An arginine, with its charged tip and long hydrocarbon stem, stands out among the greasy side chains at one end of this binding site. The target is orotidine 5'-phosphate decarboxylase from Rotaria sp. Silwood1.

Target sequence: MDKIQQLKDISRKFNFLLLEDRKFADIGNTVTLQYTKGLFRIAEWADFVNVHVLPGVGIVQALEQTAQLINEPRGCLLIAQMSSKGALTDNEDYVKGVIRCTDKYSDFVIGFISQLHLTTSNKYLHCTPGVHLNNTGDQLRQQYVTPWQAIYGRDAGILIVGCAILDSINRVRTAEEYQKEGYQVYEELHKI

Starting 64-residue minibinder: SLEELIAEIEAAAAELRPPVDEPGTGYEIDTSRRAPPAFIQKFSDDLGIAVIDLPPDGALPRRR

Structure prediction before any mutation:
Amino acid sequence: MDKIQQLKDISRKFNFLLLEDRKFADIGNTVTLQYTKGLFRIAEWADFVNVHVLPGVGIVQALEQTAQLINEPRGCLLIAQMSSKGALTDNEDYVKGVIRCTDKYSDFVIGFISQLHLTTSNKYLHCTPGVHLNNTGDQLRQQYVTPWQAIYGRDAGILIVGCAILDSINRVRTAEEYQKEGYQVYEELHKI
Amino acid sequence: SLEELIAEIEAAAAELRPPVDEPGTGYEIDTSRRAPPAFIQKFSDDLGIAVIDLPPDGALPRRR
Repeated sequence: MDKIQQLKDISRKFNFLLLEDRKFADIGNTVTLQYTKGLFRIAEWADFVNVHVLPGVGIVQALEQTAQLINEPRGCLLIAQMSSKGALTDNEDYVKGVIRCTDKYSDFVIGFISQLHLTTSNKYLHCTPGVHLNNTGDQLRQQYVTPWQAIYGRDAGILIVGCAILDSINRVRTAEEYQKEGYQVYEELHKI
Repeated sequence: SLEELIAEIEAAAAELRPPVDEPGTGYEIDTSRRAPPAFIQKFSDDLGIAVIDLPPDGALPRRR
């Protein structure tokens, strides 16, 4: 309890948001328990969660109904297009189905985890995973994009950086490098 | 541990972001503005915690 409140207090003090990155992918009752119970009590602190809709739209419904009991804003990112090579969700019909989930849940769904910009509506954030500077691949089977490719080529609103920061010797300095590169690309794109 | 992770997040945040005097109580999502991109920075794959790093004048969501 005290540790969860500490995390929330820090996020308020420094004005950032929290994502719980478990990628919910189970049936509705199980997801409700995962979101509210257990060691981490995710609904109490995570501003956003990410969700695979592979089990069906009922997973989003279960999360939304649970989030409505929280007296703080909550939302989710729908996982449409992953960065991993050979993902089974790399399928046009699946991606169309993910987009259709927003028809009923447009106030709970804040955007997508995707490789491409998926909607013409300006309501949804597009978060590009697998972002890495200089295409320095790792030993995982991931397809990497640079900040330039994500921003310029794919119109990303959010860049997702994982192992490039996690595995670095100095995480803060590495994070600063990604921030500088992203802002520089954005500025160059929009100054023309 | 969770305590160690929280301390790491606080230290990183203090170096990367100015503290705010009156934090907002809600969020606003408005993609109609042209803005620099925001970042999701993962802090732990084991605990599944990531931070959404909001640029100073930038992208959604914004704490309000």

That arginine is the target's Arg171. The binder lays a helix beside it and pairs two strands with the target's own. Every structure and outcome here comes from computational prediction, and no affinity has been measured. Each step makes one edit to the baseline, the best design so far.

What comes of changing phenylalanine 43 to tryptophan, in the binder's second strand? The edit is predicted to improve binding greatly, and it joins the baseline. Phe43 only grazes the target's Leu166 and Arg171, whereas Trp43 rests against Ile165 and Arg171 and hydrogen bonds to the arginine through its backbone. The larger ring probably covers surface that phenylalanine cannot reach.

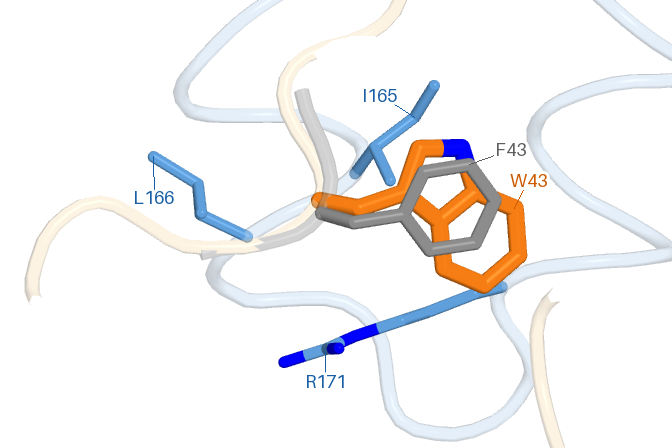
Phenylalanine 43 (gray) to tryptophan (orange), with the target's Ile165, Leu166 and Arg171 in blue. Throughout, dashed lines are the polar contacts of just the one model drawn; the text counts only contacts that most of the models share.

How about proline 61 to isoleucine, in the fourth strand? This is predicted to improve binding and is kept. Both side chains touch the target's Leu17, Phe48 and Leu125, so isoleucine may simply suit a strand and this oily patch better. Elsewhere, the binder's Thr25 and Tyr27 pick up contacts with the target's Arg12 and Arg74, respectively.

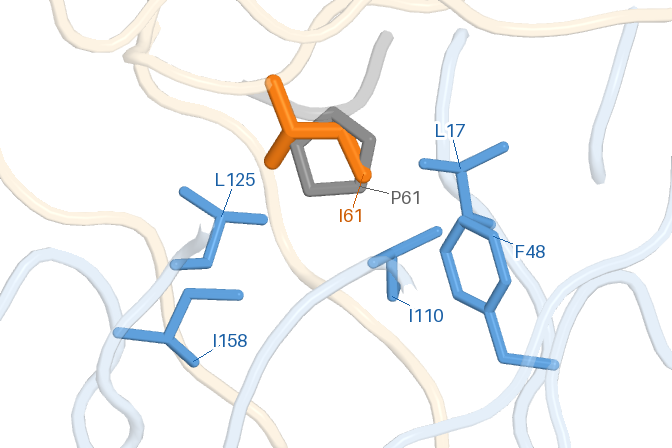
Proline 61 to isoleucine, beside the target's Leu17, Phe48 and Leu125.

What does threonine 25 to proline do in the loop after the helix? It is predicted to impair binding, so Thr25 stays. Threonine leans on the target's Arg12, while proline only brushes it, along with Asp47, Glu72 and Pro73. The rigid ring may keep the loop from settling.

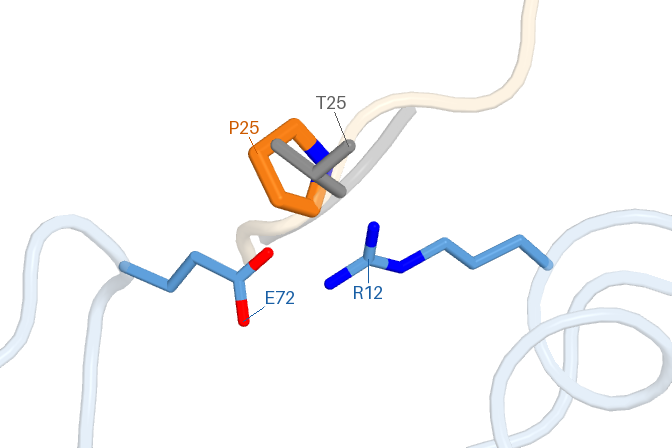
Threonine 25 to proline, near the target's Arg12 and Glu72.

And phenylalanine 39 to valine, in the second strand? Predicted binding is about the same, and the baseline keeps Phe39. Valine still meets the target's Val161 and Tyr178 but gives up Leu159, Gln179 and Gly182, which suggests that a smaller hydrophobic group is enough here.

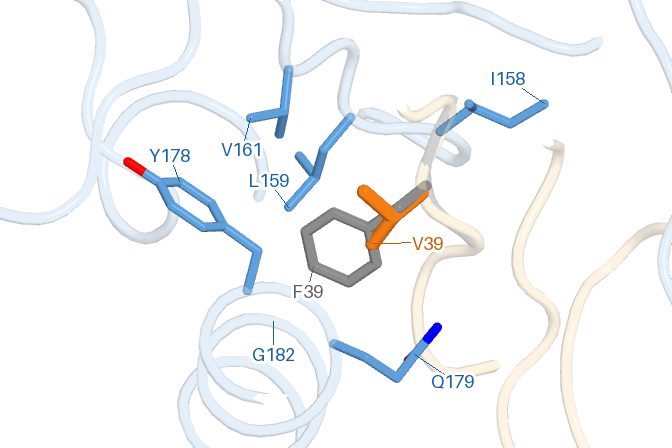
Phenylalanine 39 to valine, among the target's Leu159, Val161, Tyr178 and Gln179.

What follows from proline 37 to serine, just before that strand? The edit is predicted to impair binding severely and is dropped. Pro37 nestles among the target's Ile151, Leu159, Gly182 and Tyr186. Serine makes only faint contact with Gly157, apparently leaving a nonpolar hollow unfilled.

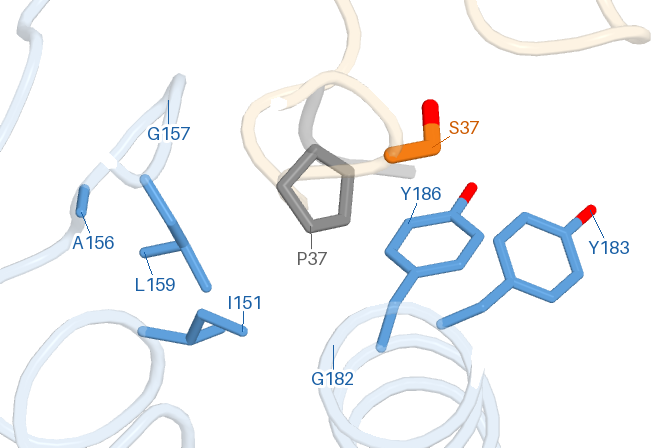
Proline 37 to serine, with the target's Ile151, Gly157, Leu159 and Tyr186.

How does proline 37 to aspartate compare? It too is predicted to impair binding severely, so Pro37 remains. The same packing disappears, and the binder's Ala38 also loses its backbone hydrogen bonds to the target's Gly157 and Leu159. Both replacements are polar and more flexible, so proline's greasiness, its stiffness or both could matter.

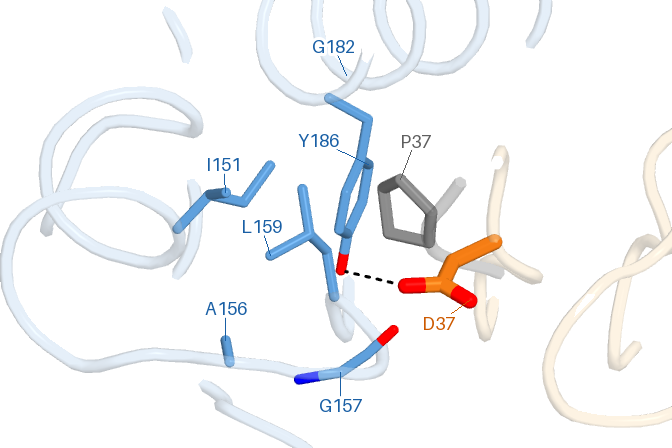
Proline 37 to aspartate, with the target's Ile151, Gly157, Leu159 and Tyr186.

What happens with glutamate 10 to arginine, a charge reversal on the helix? Predicted binding is essentially unchanged, and Glu10 stays. Either residue lies against the target's Ile10, presumably through its hydrocarbon stem, for which the charge at the tip matters little.

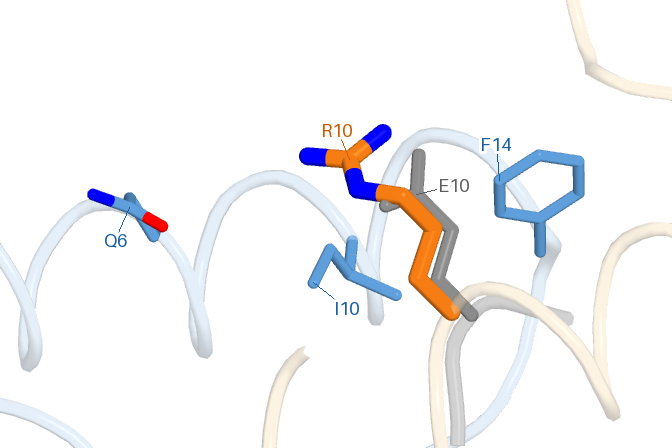
Glutamate 10 to arginine, facing the target's Gln6, Ile10 and Phe14.

What about leucine 2 to aspartate, at the start of the helix? This one is predicted to impair binding and is set aside. Aspartate keeps leucine's contact with the target's Lys3 and adds a salt bridge to it. However, the binder's Ile6 and Leu16 lose touch with the target's Leu7 and Val172, and the new charge pair may not repay that lost packing.

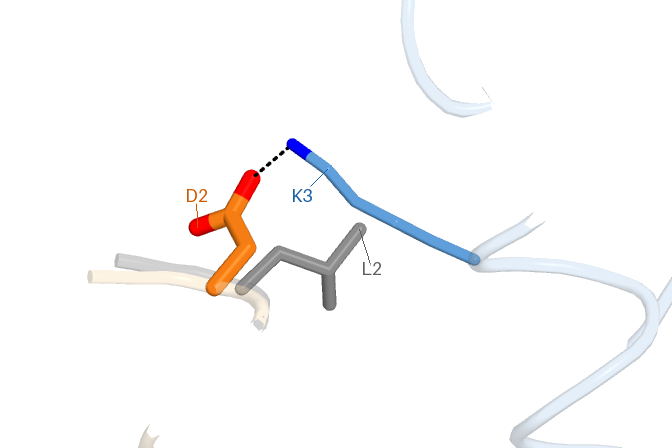
Leucine 2 to aspartate, next to the target's Lys3.

Where does tryptophan 43 to aspartate lead? It is predicted to impair binding sharply, and Trp43 is retained. An acid might seem a natural partner for the target's Arg171, but Asp43 hardly reaches it or Leu166. The ring's packing against Ile165 and Arg171 goes, as do the backbone hydrogen bond and the salt bridge from the binder's Glu8 to Arg171. At this position, covering the arginine seems to count for more than matching its charge.

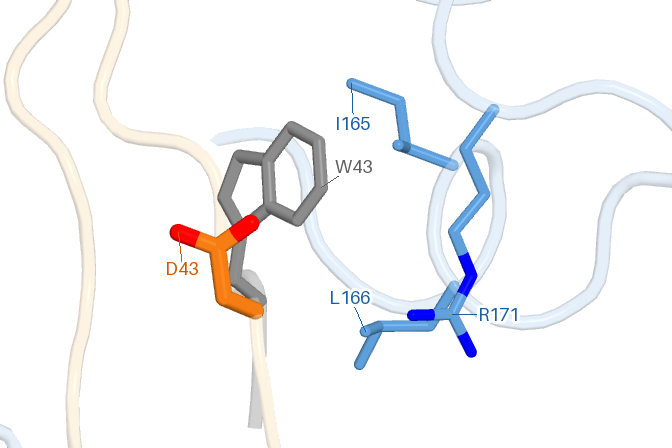
Tryptophan 43 to aspartate, beside the target's Ile165, Leu166 and Arg171.

How does aspartate 53 to leucine fare in the third strand? The swap is predicted to impair binding and is not kept. Asp53 hydrogen bonds to the target's Gln179. Leucine's side chain cannot do that, and its glancing contacts with Phe16 and Gln179 probably offer little in return.

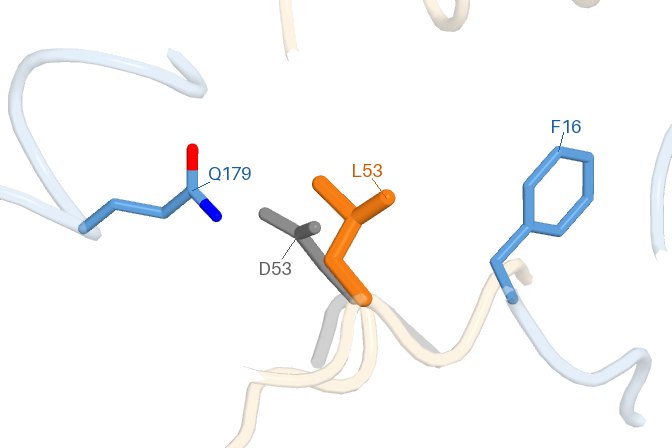
Aspartate 53 to leucine, near the target's Phe16 and Gln179.

What is the effect of lysine 42 to tryptophan, in the second strand? It is predicted to impair binding, leaving the baseline as it is. Tryptophan preserves the backbone pairing with the target's Val161 and the contacts with Gly162 and Leu166, but merely rests against Asp21, where lysine forms a salt bridge. That lost bridge is the likely cost, even though lysine sits near the target's like-charged Lys23.

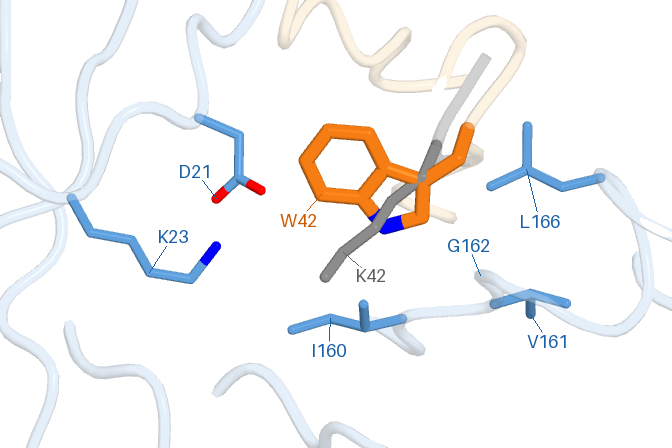
Lysine 42 to tryptophan, with the target's Asp21, Lys23, Val161 and Leu166.

And leucine 60 to histidine, in the loop before the fourth strand? The edit is predicted to improve binding and enters the baseline. Leu60 sits against the target's Leu125, while histidine only skims Leu125 and Gly157, and the binder's Tyr27 and Pro37 shed some packing too. The contacts do not explain this gain.

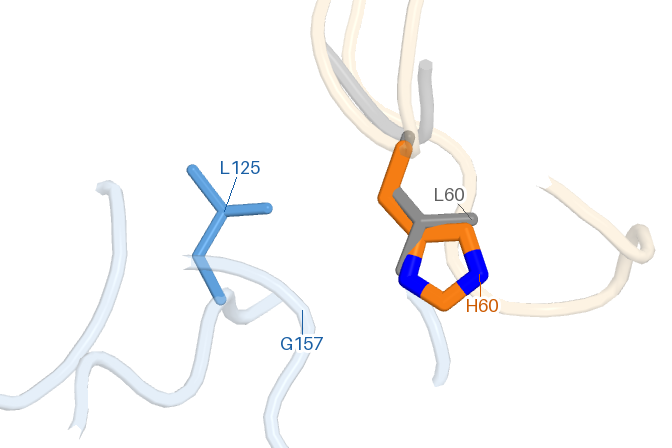
Leucine 60 to histidine, near the target's Leu125 and Gly157.

What does tryptophan 43 to phenylalanine, the starting residue, do on this baseline? The reversal is predicted to impair binding, so Trp43 stays. Phe43 holds the backbone hydrogen bond to the target's Arg171 this time, yet lacks the packing against Ile165 and Arg171. That points to the broad ring as the source of tryptophan's advantage.

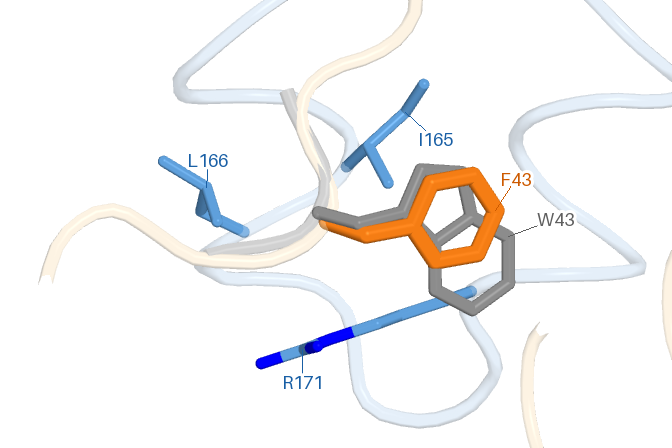
Tryptophan 43 to phenylalanine, beside the target's Ile165, Leu166 and Arg171.

How about leucine 2 to valine, back on the helix? It makes no appreciable difference to predicted binding, and Leu2 remains. Valine touches the target's Lys3 as leucine does, while the binder's Glu3 gains a salt bridge to that lysine. Given the aspartate result, nonpolar character may matter more here than size.

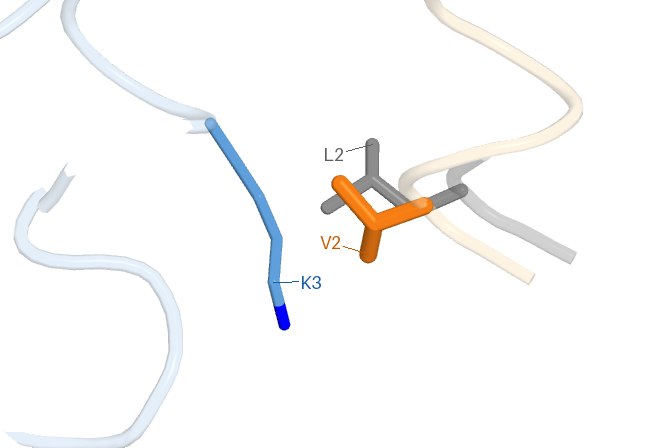
Leucine 2 to valine, next to the target's Lys3.

What comes of proline 55 to alanine, in the loop after the third strand? It is predicted to impair binding and is discarded. Proline scarcely meets the target's Gln179 and alanine has no lasting contact, so direct interactions explain little. Proline may instead help hold the loop's shape.

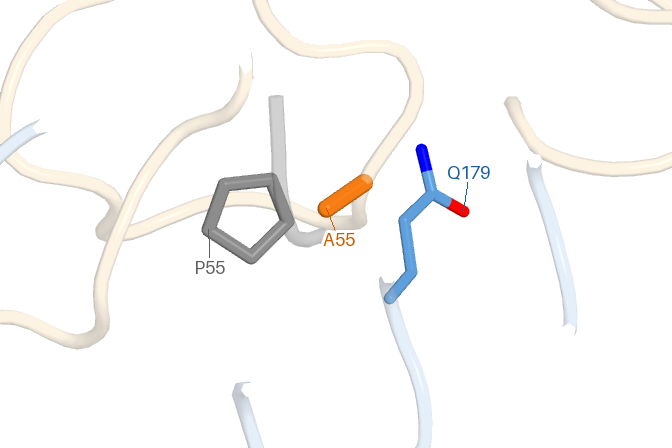
Proline 55 to alanine, with the target's Gln179.

What happens with isoleucine 52 to tryptophan, in the third strand? The edit is predicted to impair binding, so Ile52 stays. Both residues pair with the backbone of the target's Leu17 and press against Leu17 and Phe48. Tryptophan loses Leu19 while reaching Leu77, Ile110 and Leu125. It has more neighbors, but its bulk may fit this hydrophobic surface less comfortably.

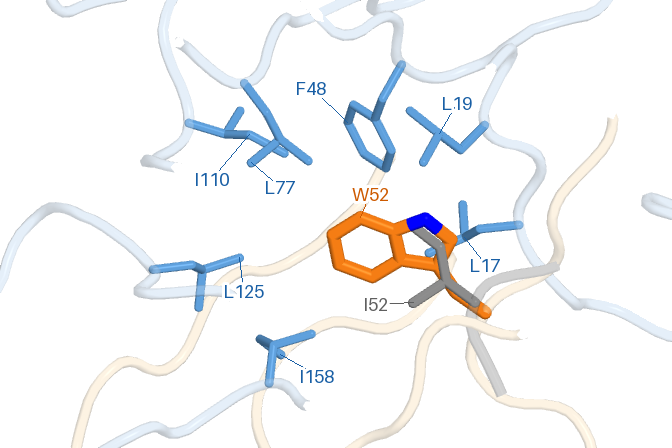
Isoleucine 52 to tryptophan, among the target's Leu17, Leu19, Phe48, Leu77, Ile110 and Leu125.

The best design carries three edits: phenylalanine 43 to tryptophan, proline 61 to isoleucine and leucine 60 to histidine. Together they are predicted to improve binding greatly over the start, and the interface is modelled with confidence.

Final sequence: SLEELIAEIEAAAAELRPPVDEPGTGYEIDTSRRAPPAFIQKWSDDLGIAVIDLPPDGAHIRRR

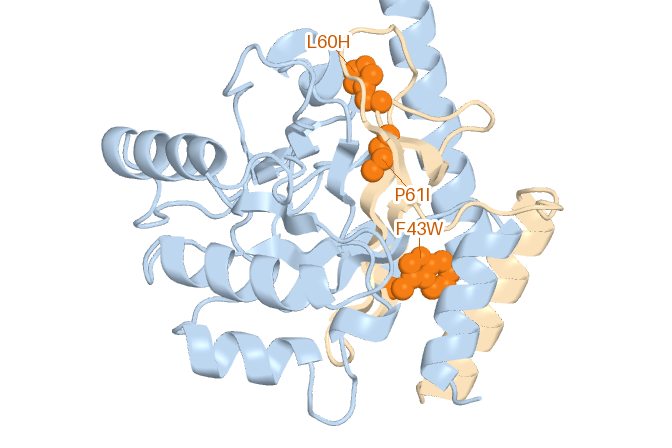
The final complex, with the target in pale blue, the binder in pale orange and the edited side chains as orange spheres.

So what does this target want from a binder? The modelled interface rests on backbone pairing, with the binder's Ala38, Ile40 and Lys42 running along the target's Gly157 to Val161, and its Gly48, Ala50 and Ile52 along the target's Leu17 to Asp21. On that frame, the predictions favor well-fitted nonpolar side chains: tryptophan at 43 against the target's Ile165 and Arg171, proline at 37 by Ile151, and isoleucines at 52 and 61 on Leu17 and Phe48. They also favor lysine at 42 for the target's Asp21 and aspartate at 53 for its Gln179. In the binder's loops they prefer Thr25, Pro55 and His60, the last two for reasons the contacts leave unclear.

Binder positions 2 and 39 tolerate valine, and position 10 accepts either glutamate or arginine. The predictions weigh most heavily against serine or aspartate at 37 and aspartate at 43. They also disfavor aspartate at 2, proline at 25, a bulky ring at 52, and trading the polar partnerships at 42 and 53 for hydrophobic side chains.